# Fitting an antibody Fv to a PI3K Ras-binding domain

Burying a charged side chain costs it favorable contact with water, and a binder must repay that cost. This site, on the Ras-binding domain of Dictyostelium discoideum phosphatidylinositol 3-kinase 3, mixed lysines, arginines and acids with nonpolar residues. All structures and outcomes here were computed, not measured.

Target: PEFFVIRVHLFKNQTKSLRCANNHTAFSLMTILSEKLKNTTPFDPTQYRFLITGINQYVDPNVPLLSVEYIVEKIKRKGEIDLTMVE

Starting Fv: VH: QVQLQQSGPRLVRPSQTLSLTCAISGDSISSGSNYWSWIRQSPSRGLEWLGRTSVNLSGTNYYAVSVKSRITVNPDTSRNQFTLQLNSVTPEDTALYYCARTHHDILGDFYFDYWGQGTLVTVSS VL: QSALTQPASVSGSPGQSITISCTGTSSDVGVTDDVSWYQQHPDKAPKVLLYDVSKRPSGVSSRFSGSKSGNTASLTISGLQAEDQADYHCSSYTLDRLWVFGGGTKLTVL

Co-folded model of the target and the binder:
Amino acid sequence: PEFFVIRVHLFKNQTKSLRCANNHTAFSLMTILSEKLKNTTPFDPTQYRFLITGINQYVDPNVPLLSVEYIVEKIKRKGEIDLTMVE
Amino acid sequence: QVQLQQSGPRLVRPSQTLSLTCAISGDSISSGSNYWSWIRQSPSRGLEWLGRTSVNLSGTNYYAVSVKSRITVNPDTSRNQFTLQLNSVTPEDTALYYCARTHHDILGDFYFDYWGQGTLVTVSS
Amino acid sequence: QSALTQPASVSGSPGQSITISCTGTSSDVGVTDDVSWYQQHPDKAPKVLLYDVSKRPSGVSSRFSGSKSGNTASLTISGLQAEDQADYHCSSYTLDRLWVFGGGTKLTVL
């Protein structure tokens, strides 16, 4: 598939579901979230990382999400992907 | 312009399967932007989302608790349509059934932006 | 029950403002901004008025506004007009990845 869905756990126990392209990196998604939230909860996207929710594994900001084995396995099973915004 | 055109029977007997079809024009069911949902409406329960499908996206195995043991929602890419099958119906399944496009994008927008015309289905002996 | 609670009916006069509430839980309205409002005229399908709590799609009048506090979302209609007479439905995405709707509110313009 050209796209997959993630759910991001944001500040204050809020969540947001995003559609991602296969080539999106963690940093590109963080930048998109920063732009969406600029008028309500501005933040510097370079100061945050995603943690894979449940297994507490950081995602390298400069790699495609599809390079992460856990994420690839979830997509294969049509499972849901949850990431937590930290730092 | 996106349009959703519904078809299917208006009378179904108890214990049978209710099958409805939603044909899509002005968009492709295979687009990566959208889910495709069924929603029903009755005087006693108001609007009730039942479930969704997608060709490319995950999250298609979620169904309303009230129907999850009896429902399937499937895409049909060759006909650019999607279907509802609800098994073992009872009179409580009498409702006005809508199909709807569920917009979902990278900006996190997530809502029902186009709706079919509605199909009133009566479940009666 | 995860259904959202709305008043069954509200009324107002032309030119007035009214507010319709939609109360859920910390597992739906309280956990997400994926809260939307739909207007439904008799014998018509619902039409989206607001999404993401307060955002208006193109073509929706600025007289419609939305907000959320805790587990309660609100739709405000200012400058009531006769054509605003309709049913209004709220919906929310949930932690279980389902959608839920409120019971609907019938608005009468007197």
């Amino acid at each position: 598939p050209e796209f997959f869905v993630i759910r991001v756990h944001l500040f204050k126990n809020q969540t947001k579901s995003l559609r991602c392209a296969n080539n999106h990196t963690a940093f590109s998604l963080m930048t998109i979230l920063s732009e969406k939230l600029k008028n309500t909860t501005p933040f510097d996207p370079t100061q945050y990382r995603f943690l894979i929710t449940g297994i507490n594994q950081y995602v390298d900001p400069n790699v495609p999400l599809l390079s992460v084995e856990y994420i690839v396995e979830k997509i294969k099973r049509k499972g849901e992907i949850d990431l937590t915004m930290v730092e | 312009q996106v349009q959703l055109q519904q078809s299917g029977p208006r009378l179904v007997r108890p214990s049978q399967t209710l099958s409805l079809t939603c044909a899509i024009s002005g968009d492709s069911i295979s687009s990566g932007s959208n889910y495709w949902s069924w929603i029903r409406q009755s005087p006693s329960r108001g609007l009730e989302w039942l479930g969704r499908t997608s060709v490319n996206l995950s999250g298609t195995n979620y169904y309303a608790v009230s129907v999850k043991s009896r429902i399937t929602v499937n895409p049909d890419t060759s006909r650019n349509q999607f279907t509802l099958q609800l098994n073992s119906v009872t009179p409580e399944d009498t409702a006005l059934y809508y199909c709807a496009r569920t917009h979902h994008d990278i900006l996190g927008d997530f809502y029902f932006d186009y709706w079919g015309q509605g199909t009133l289905v009566t479940v009666s002996s | 029950q995860s259904a959202l609670t709305q008043p069954a009916s509200v009324s107002g006069s032309p030119g007035q403002s009214i507010t319709i509430s939609c109360t859920g839980t910390s597992s739906d309205v309280g956990v997400t901004d994926d809260v939307s409002w739909y207007q439904q005229h008799p014998d018509k399908a619902p039409k989206v008025l607001l999404y993401d709590v307060s955002k208006r799609p193109s073509g929706v009048s600025s007289r419609f506004s939305g907000s959320k506090s805790g587990n309660t979302a609100s739709l405000t209609i200012s400058g009531l007009q006769a054509e605003d007479q309709a049913d209004y439905h709220c919906s929310s995405y949930t932690l279980d990845r389902l959608w839920v709707f409120g019971g609907g509110t019938k608005l009468t313009v007197l």

Numbering is sequential along each chain, without an antibody scheme. Binder residues are marked heavy or light; all others are the target's.

Initially, heavy CDR-H3 reached Lys16, Ser17, Ile32 and Lys36, while heavy CDR-H2 lay against Phe3 and Val5. Light Asp52 paired with both lysines, and light Arg97 with Glu80 and Asp82.

## Trial 1: heavy N56D, light T32N

Heavy N56D with light T32N lowered predicted affinity, so the starting design remained the incumbent, or running best. Heavy Asp56 settled against Phe3, but heavy His104 lost its Val5 packing and its hydrogen bond to the Ser17 backbone, which may have outweighed the gain.

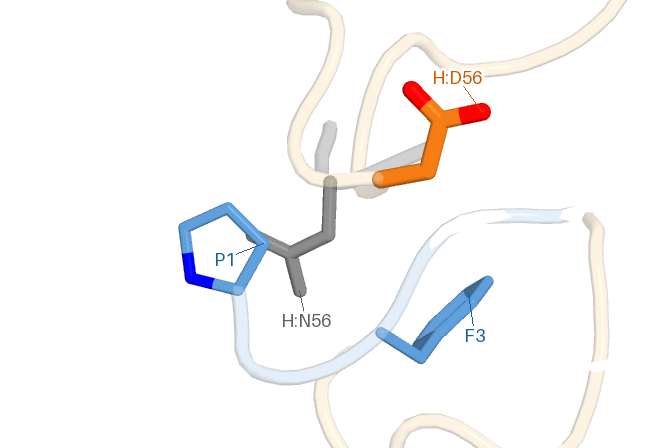
Heavy N56D with Pro1 and Phe3; old side chains are gray, new ones orange and target residues blue. Here and below, any dashes link polar atoms that lie close in one sampled model; the discussion ignores those that don't recur across predictions.

## Trial 2: light D33Q, D52H, Y93N, R97E

Light D33Q, D52H, Y93N and R97E made the modelled interaction far weaker and were discarded. No reliable pose emerged. Replacing both salt-bridging residues, and putting an acid where Glu80 and Asp82 had met a base, plausibly contributed.

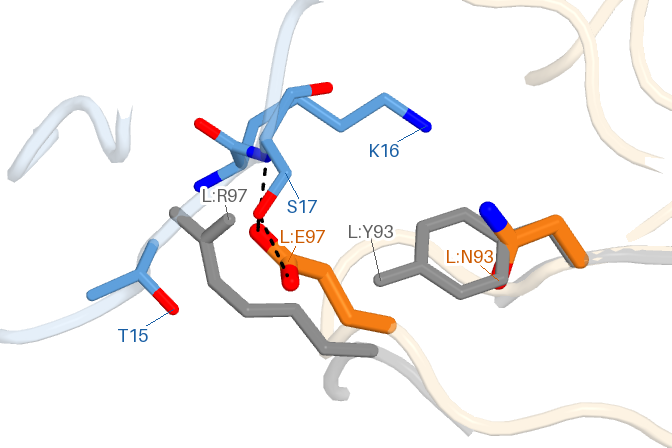
Light R97E and Y93N with Thr15, Lys16 and Ser17, the old binder overlaid on the new pose.

## Trial 3: heavy N56D, G108I, D109E, light V31N

Heavy N56D, G108I and D109E with light V31N were predicted to stabilize the complex, giving a new incumbent. Heavy Gly108 had hydrogen-bonded to Lys16; isoleucine instead packed against Val5 and Ser17 and paired backbones with Ser17, as neighboring strands do. In the shifted pose, heavy Leu57 paired backbones with Phe3, light Asn31 met Asn13, and the Lys36 salt bridge passed from heavy position 109 to heavy Asp105. Isoleucine suits strands, but no substitution was tested alone.

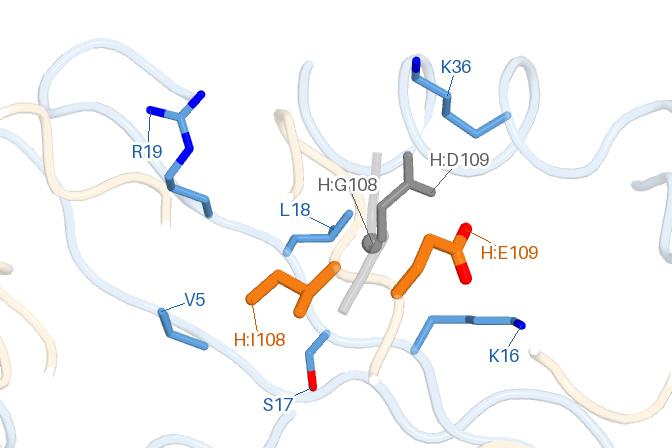
Heavy G108I and D109E with Val5, Lys16, Ser17 and Lys36.

## Trial 4: heavy D105S

Heavy D105S left predicted affinity about level, and the incumbent stayed. Serine gave up the Lys36 salt bridge and a backbone hydrogen bond to Arg19. Those bonds may have been worth little, or rearranged heavy CDR-H2 contacts compensated.

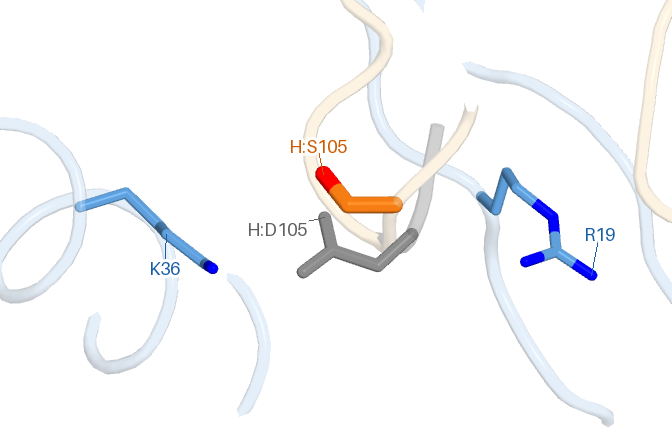
Heavy D105S with Arg19 and Lys36.

## Trial 5: heavy L57V, L107Y

With heavy L57V and L107Y, the design was expected to be a much weaker binder and was dropped. Its pose was uncertain. Heavy Leu57 had covered Pro1 through Phe4, and heavy Leu107 had nestled among Lys16, Leu18 and Lys36; valine may have been too short, or tyrosine too bulky.

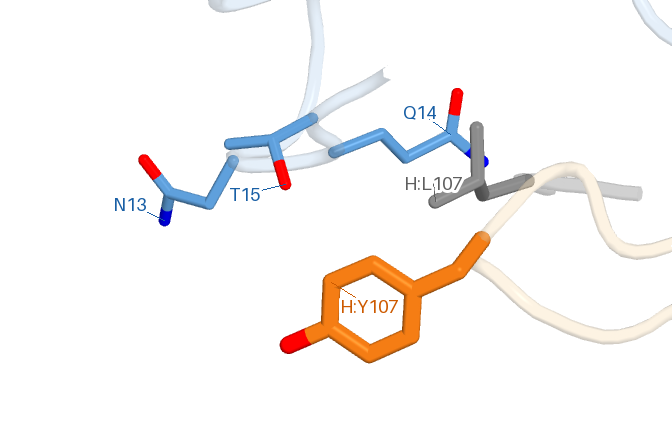
Heavy L107Y with Asn13, Gln14 and Thr15, the old binder overlaid on the new pose.

## Trial 6: heavy I108V

Heavy I108V probably weakened the modelled interaction, so isoleucine stayed. Valine kept the Val5 and Ser17 contacts and added Leu18. Any penalty may have been indirect, since heavy Leu107 left Lys16 and heavy Asp105 lost its salt bridge.

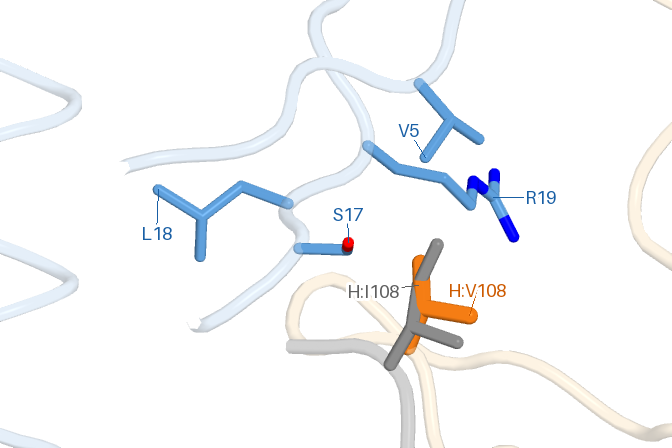
Heavy I108V with Val5, Ser17, Leu18 and Arg19.

## Trial 7: heavy D105Y

Heavy D105Y was predicted to destabilize the complex greatly and was rejected. The bonds to Lys36 and Arg19 vanished, and heavy Tyr62 lost hold of Glu80. Because serine had shed the same Lys36 and Arg19 bonds harmlessly, aromatic bulk seemed the likelier cause.

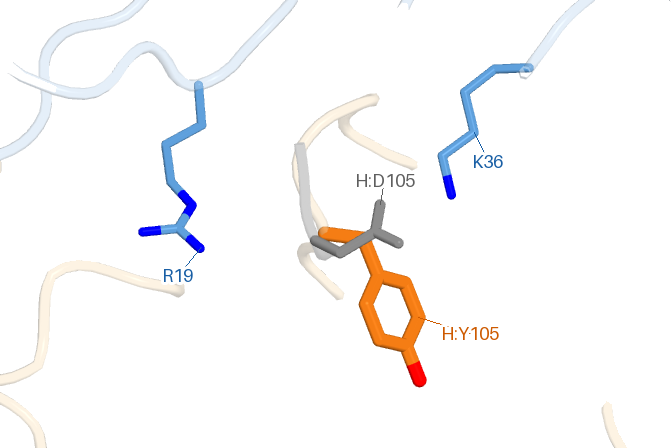
Heavy D105Y with Arg19 and Lys36.

## Trial 8: heavy H104L, I106V, L107S, I108V

Under heavy H104L, I106V, L107S and I108V, predicted affinity fell far below the incumbent's. Heavy Leu104 reached Phe3 and Arg19, while heavy Ser107 traded leucine's packing for a hydrogen bond to Lys36. The pose moved, and backbone pairing with Phe3, Ser17 and Arg19 disappeared, suggesting that the altered loop no longer seated properly.

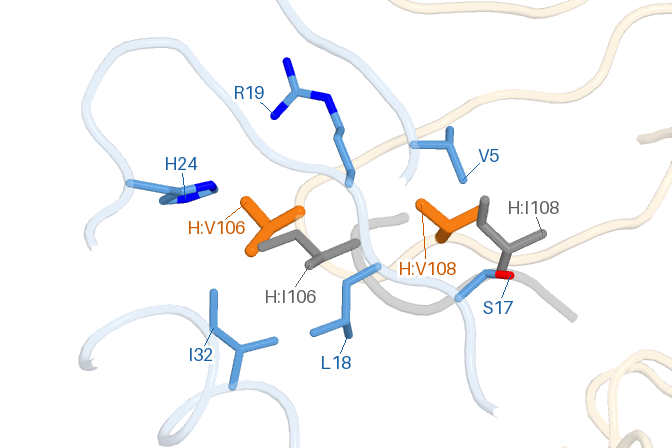
Heavy I108V and I106V with Ser17, Leu18, Arg19 and Ile32.

## Trial 9: heavy I106V, I108V, light N31S, L95R

Heavy I106V and I108V with light N31S and L95R gave a weaker modelled interaction, leaving the incumbent in place. Both valines kept their backbone pairing, but heavy Leu107 slipped off Leu18 and light Ser31 only grazed Asn13. Light Arg95 retained the backbone bond to Arg7, although its charge may have been unwelcome there.

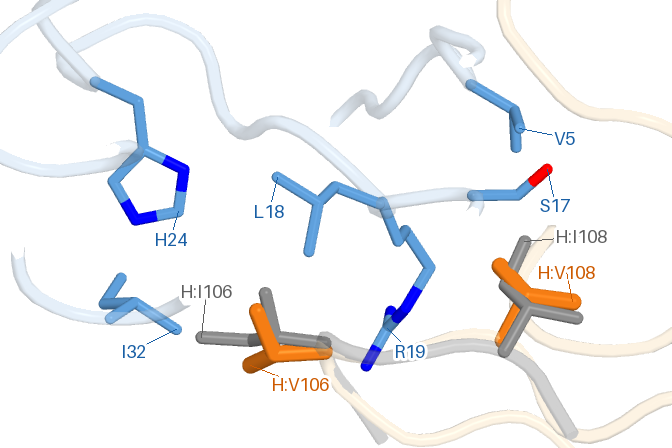
Heavy I108V and I106V with Val5, Ser17, Arg19 and Ile32.

## Trial 10: heavy S33A, D105E

Heavy S33A and D105E raised predicted affinity, and both were carried forward. The contacts did not explain why: heavy position 33 still only brushed Arg19, and heavy Glu105 lacked the aspartate's bonds to Arg19 and Lys36.

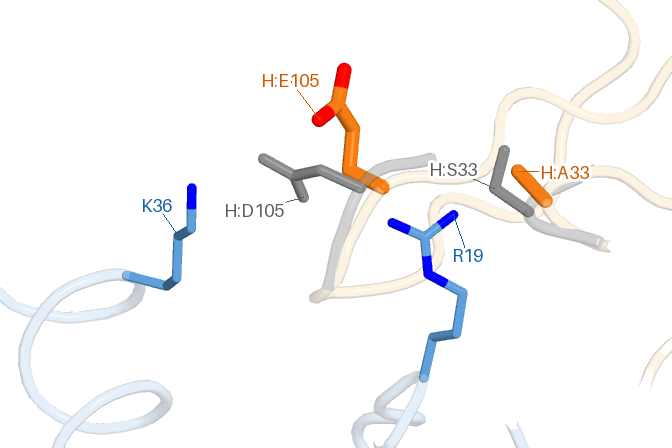
Heavy D105E and S33A with Arg19 and Lys36.

## Trial 11: heavy V55F, L107V

Heavy V55F and L107V left the modelled interaction essentially unchanged and were not kept. Heavy Phe55 gained packing against Phe3, Val5 and Arg19, whereas heavy Val107 held Leu18 and Lys36 but missed Lys16. Gain and loss may have cancelled.

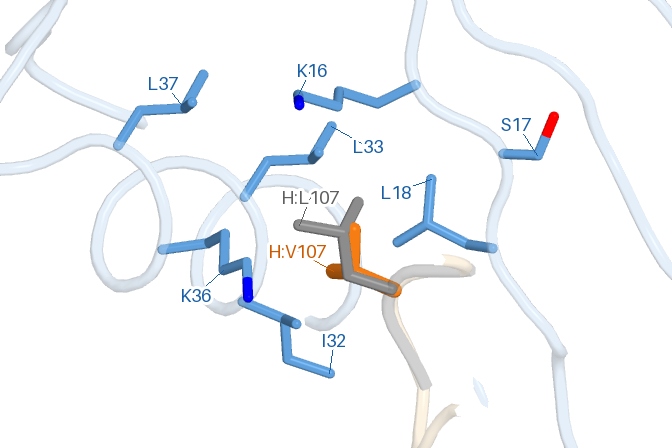
Heavy L107V with Lys16, Leu18 and Lys36.

## Trial 12: heavy H104W, light N31G

The variant with heavy H104W and light N31G was expected to be a far weaker binder than the incumbent. It had no dependable pose. Tryptophan may have crowded Arg19, where histidine had rested, and glycine removed the residue that had gripped Asn13.

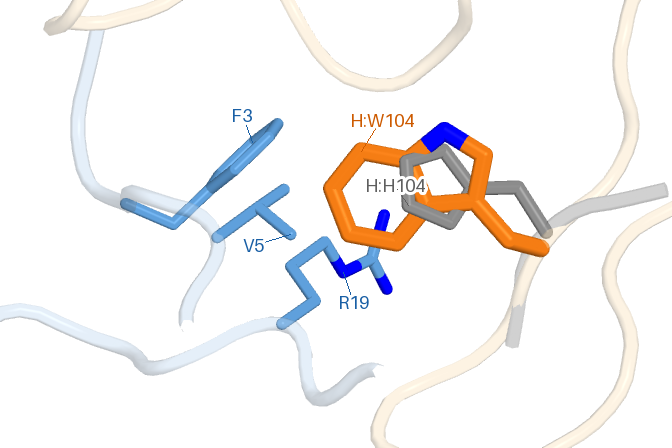
Heavy H104W with Phe3, Val5 and Arg19.

## Trial 13: heavy S58Q, light R97L

With heavy S58Q and light R97L, predicted affinity was much lower, and the incumbent stood. The pose was unresolved. Leucine could not replace light Arg97's salt bridge to Asp82, and glutamine may have disturbed heavy Ser58's backbone bond to Lys78.

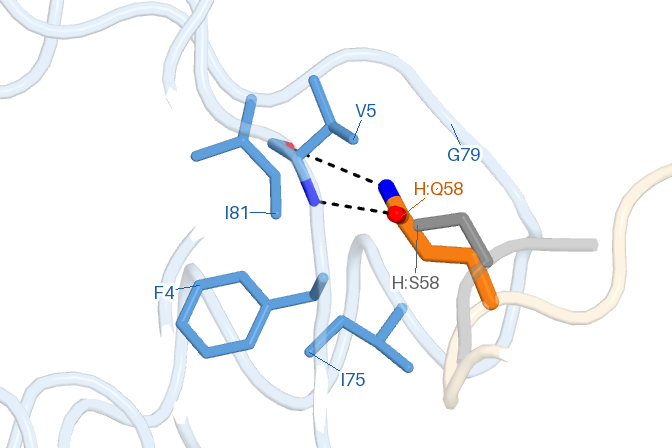
Heavy S58Q with Phe4, Val5, Ile75 and Ile81.

## Trial 14: heavy S58D, light D33L, L95Y, R97G

Heavy S58D with light D33L, L95Y and R97G was predicted to destabilize the complex severely and was set aside. Without a trustworthy pose, the cause stayed open, though glycine could not form the Asp82 salt bridge, nor leucine mimic light Asp33's hydrogen bond to Gln14.

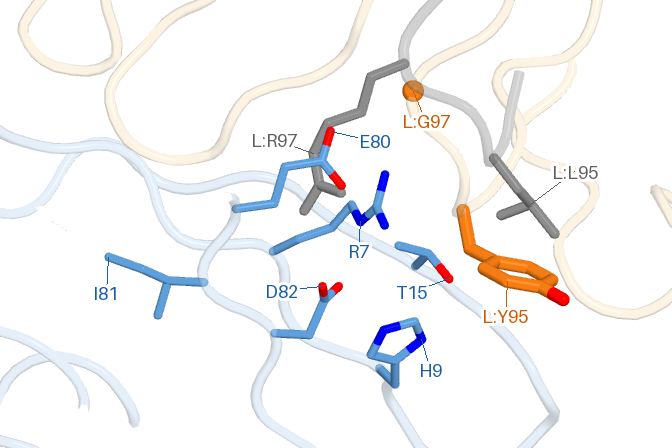
Light R97G and L95Y with Arg7, Glu80 and Asp82.

## Trial 15: heavy H104L

Heavy H104L made the modelled interaction stronger and was kept. Leucine preserved histidine's packing against Arg19 and added a backbone hydrogen bond to it, while heavy Ile108 also reached Arg19. A nonpolar side chain may have fitted arginine's hydrocarbon stem better. The same substitution had appeared in trial 8, so a losing combination need not condemn each member.

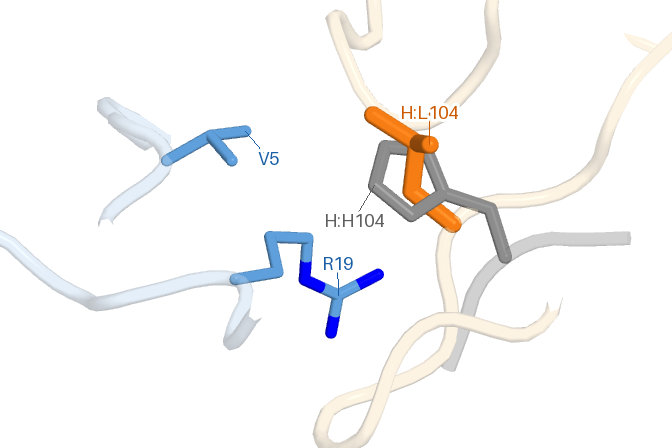
Heavy H104L with Val5 and Arg19.

## The resulting design

The best design carried heavy S33A, N56D, H104L, D105E, G108I and D109E with light V31N. It had a confidently modelled interface and was expected to be a far stronger binder than the start.

Final Fv: VH: QVQLQQSGPRLVRPSQTLSLTCAISGDSISSGANYWSWIRQSPSRGLEWLGRTSVDLSGTNYYAVSVKSRITVNPDTSRNQFTLQLNSVTPEDTALYYCARTHLEILIEFYFDYWGQGTLVTVSS VL: QSALTQPASVSGSPGQSITISCTGTSSDVGNTDDVSWYQQHPDKAPKVLLYDVSKRPSGVSSRFSGSKSGNTASLTISGLQAEDQADYHCSSYTLDRLWVFGGGTKLTVL

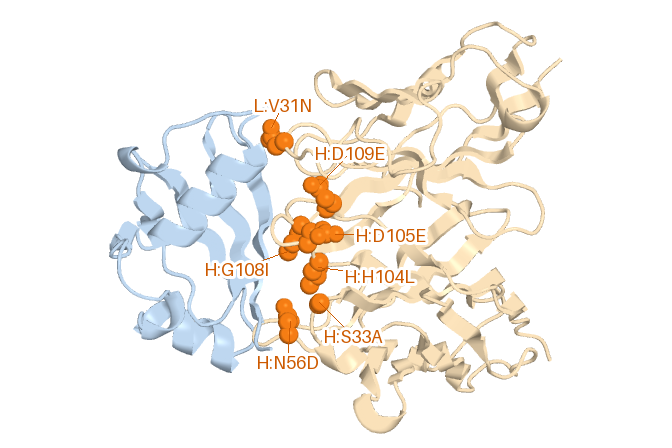
The final complex, target pale blue and binder pale orange, with side chains that differ from the start as orange spheres.

## What this target wants

The predictions favored an aliphatic heavy CDR-H3: heavy Leu104 against Arg19, heavy Ile106 against Ile32, heavy Leu107 among Lys16, Leu18 and Lys36, and heavy Ile108 over Val5 and Ser17. Backbone pairing accompanied this packing, joining heavy Ile106 to Arg19, heavy Ile108 to Ser17 and heavy Leu57 to Phe3.

Around that core, the favored design kept light Asp33 and Asp52 beside Lys16, light Arg97 beside Asp82, and heavy Tyr62 beside Glu80. Heavy position 105 accepted serine or an acid.

The predictions argued against tyrosine at heavy 105 and, tentatively, valine at heavy 108. Large aromatics at heavy 104 or 107 and every replacement of light Arg97 also fared poorly, though always alongside other substitutions.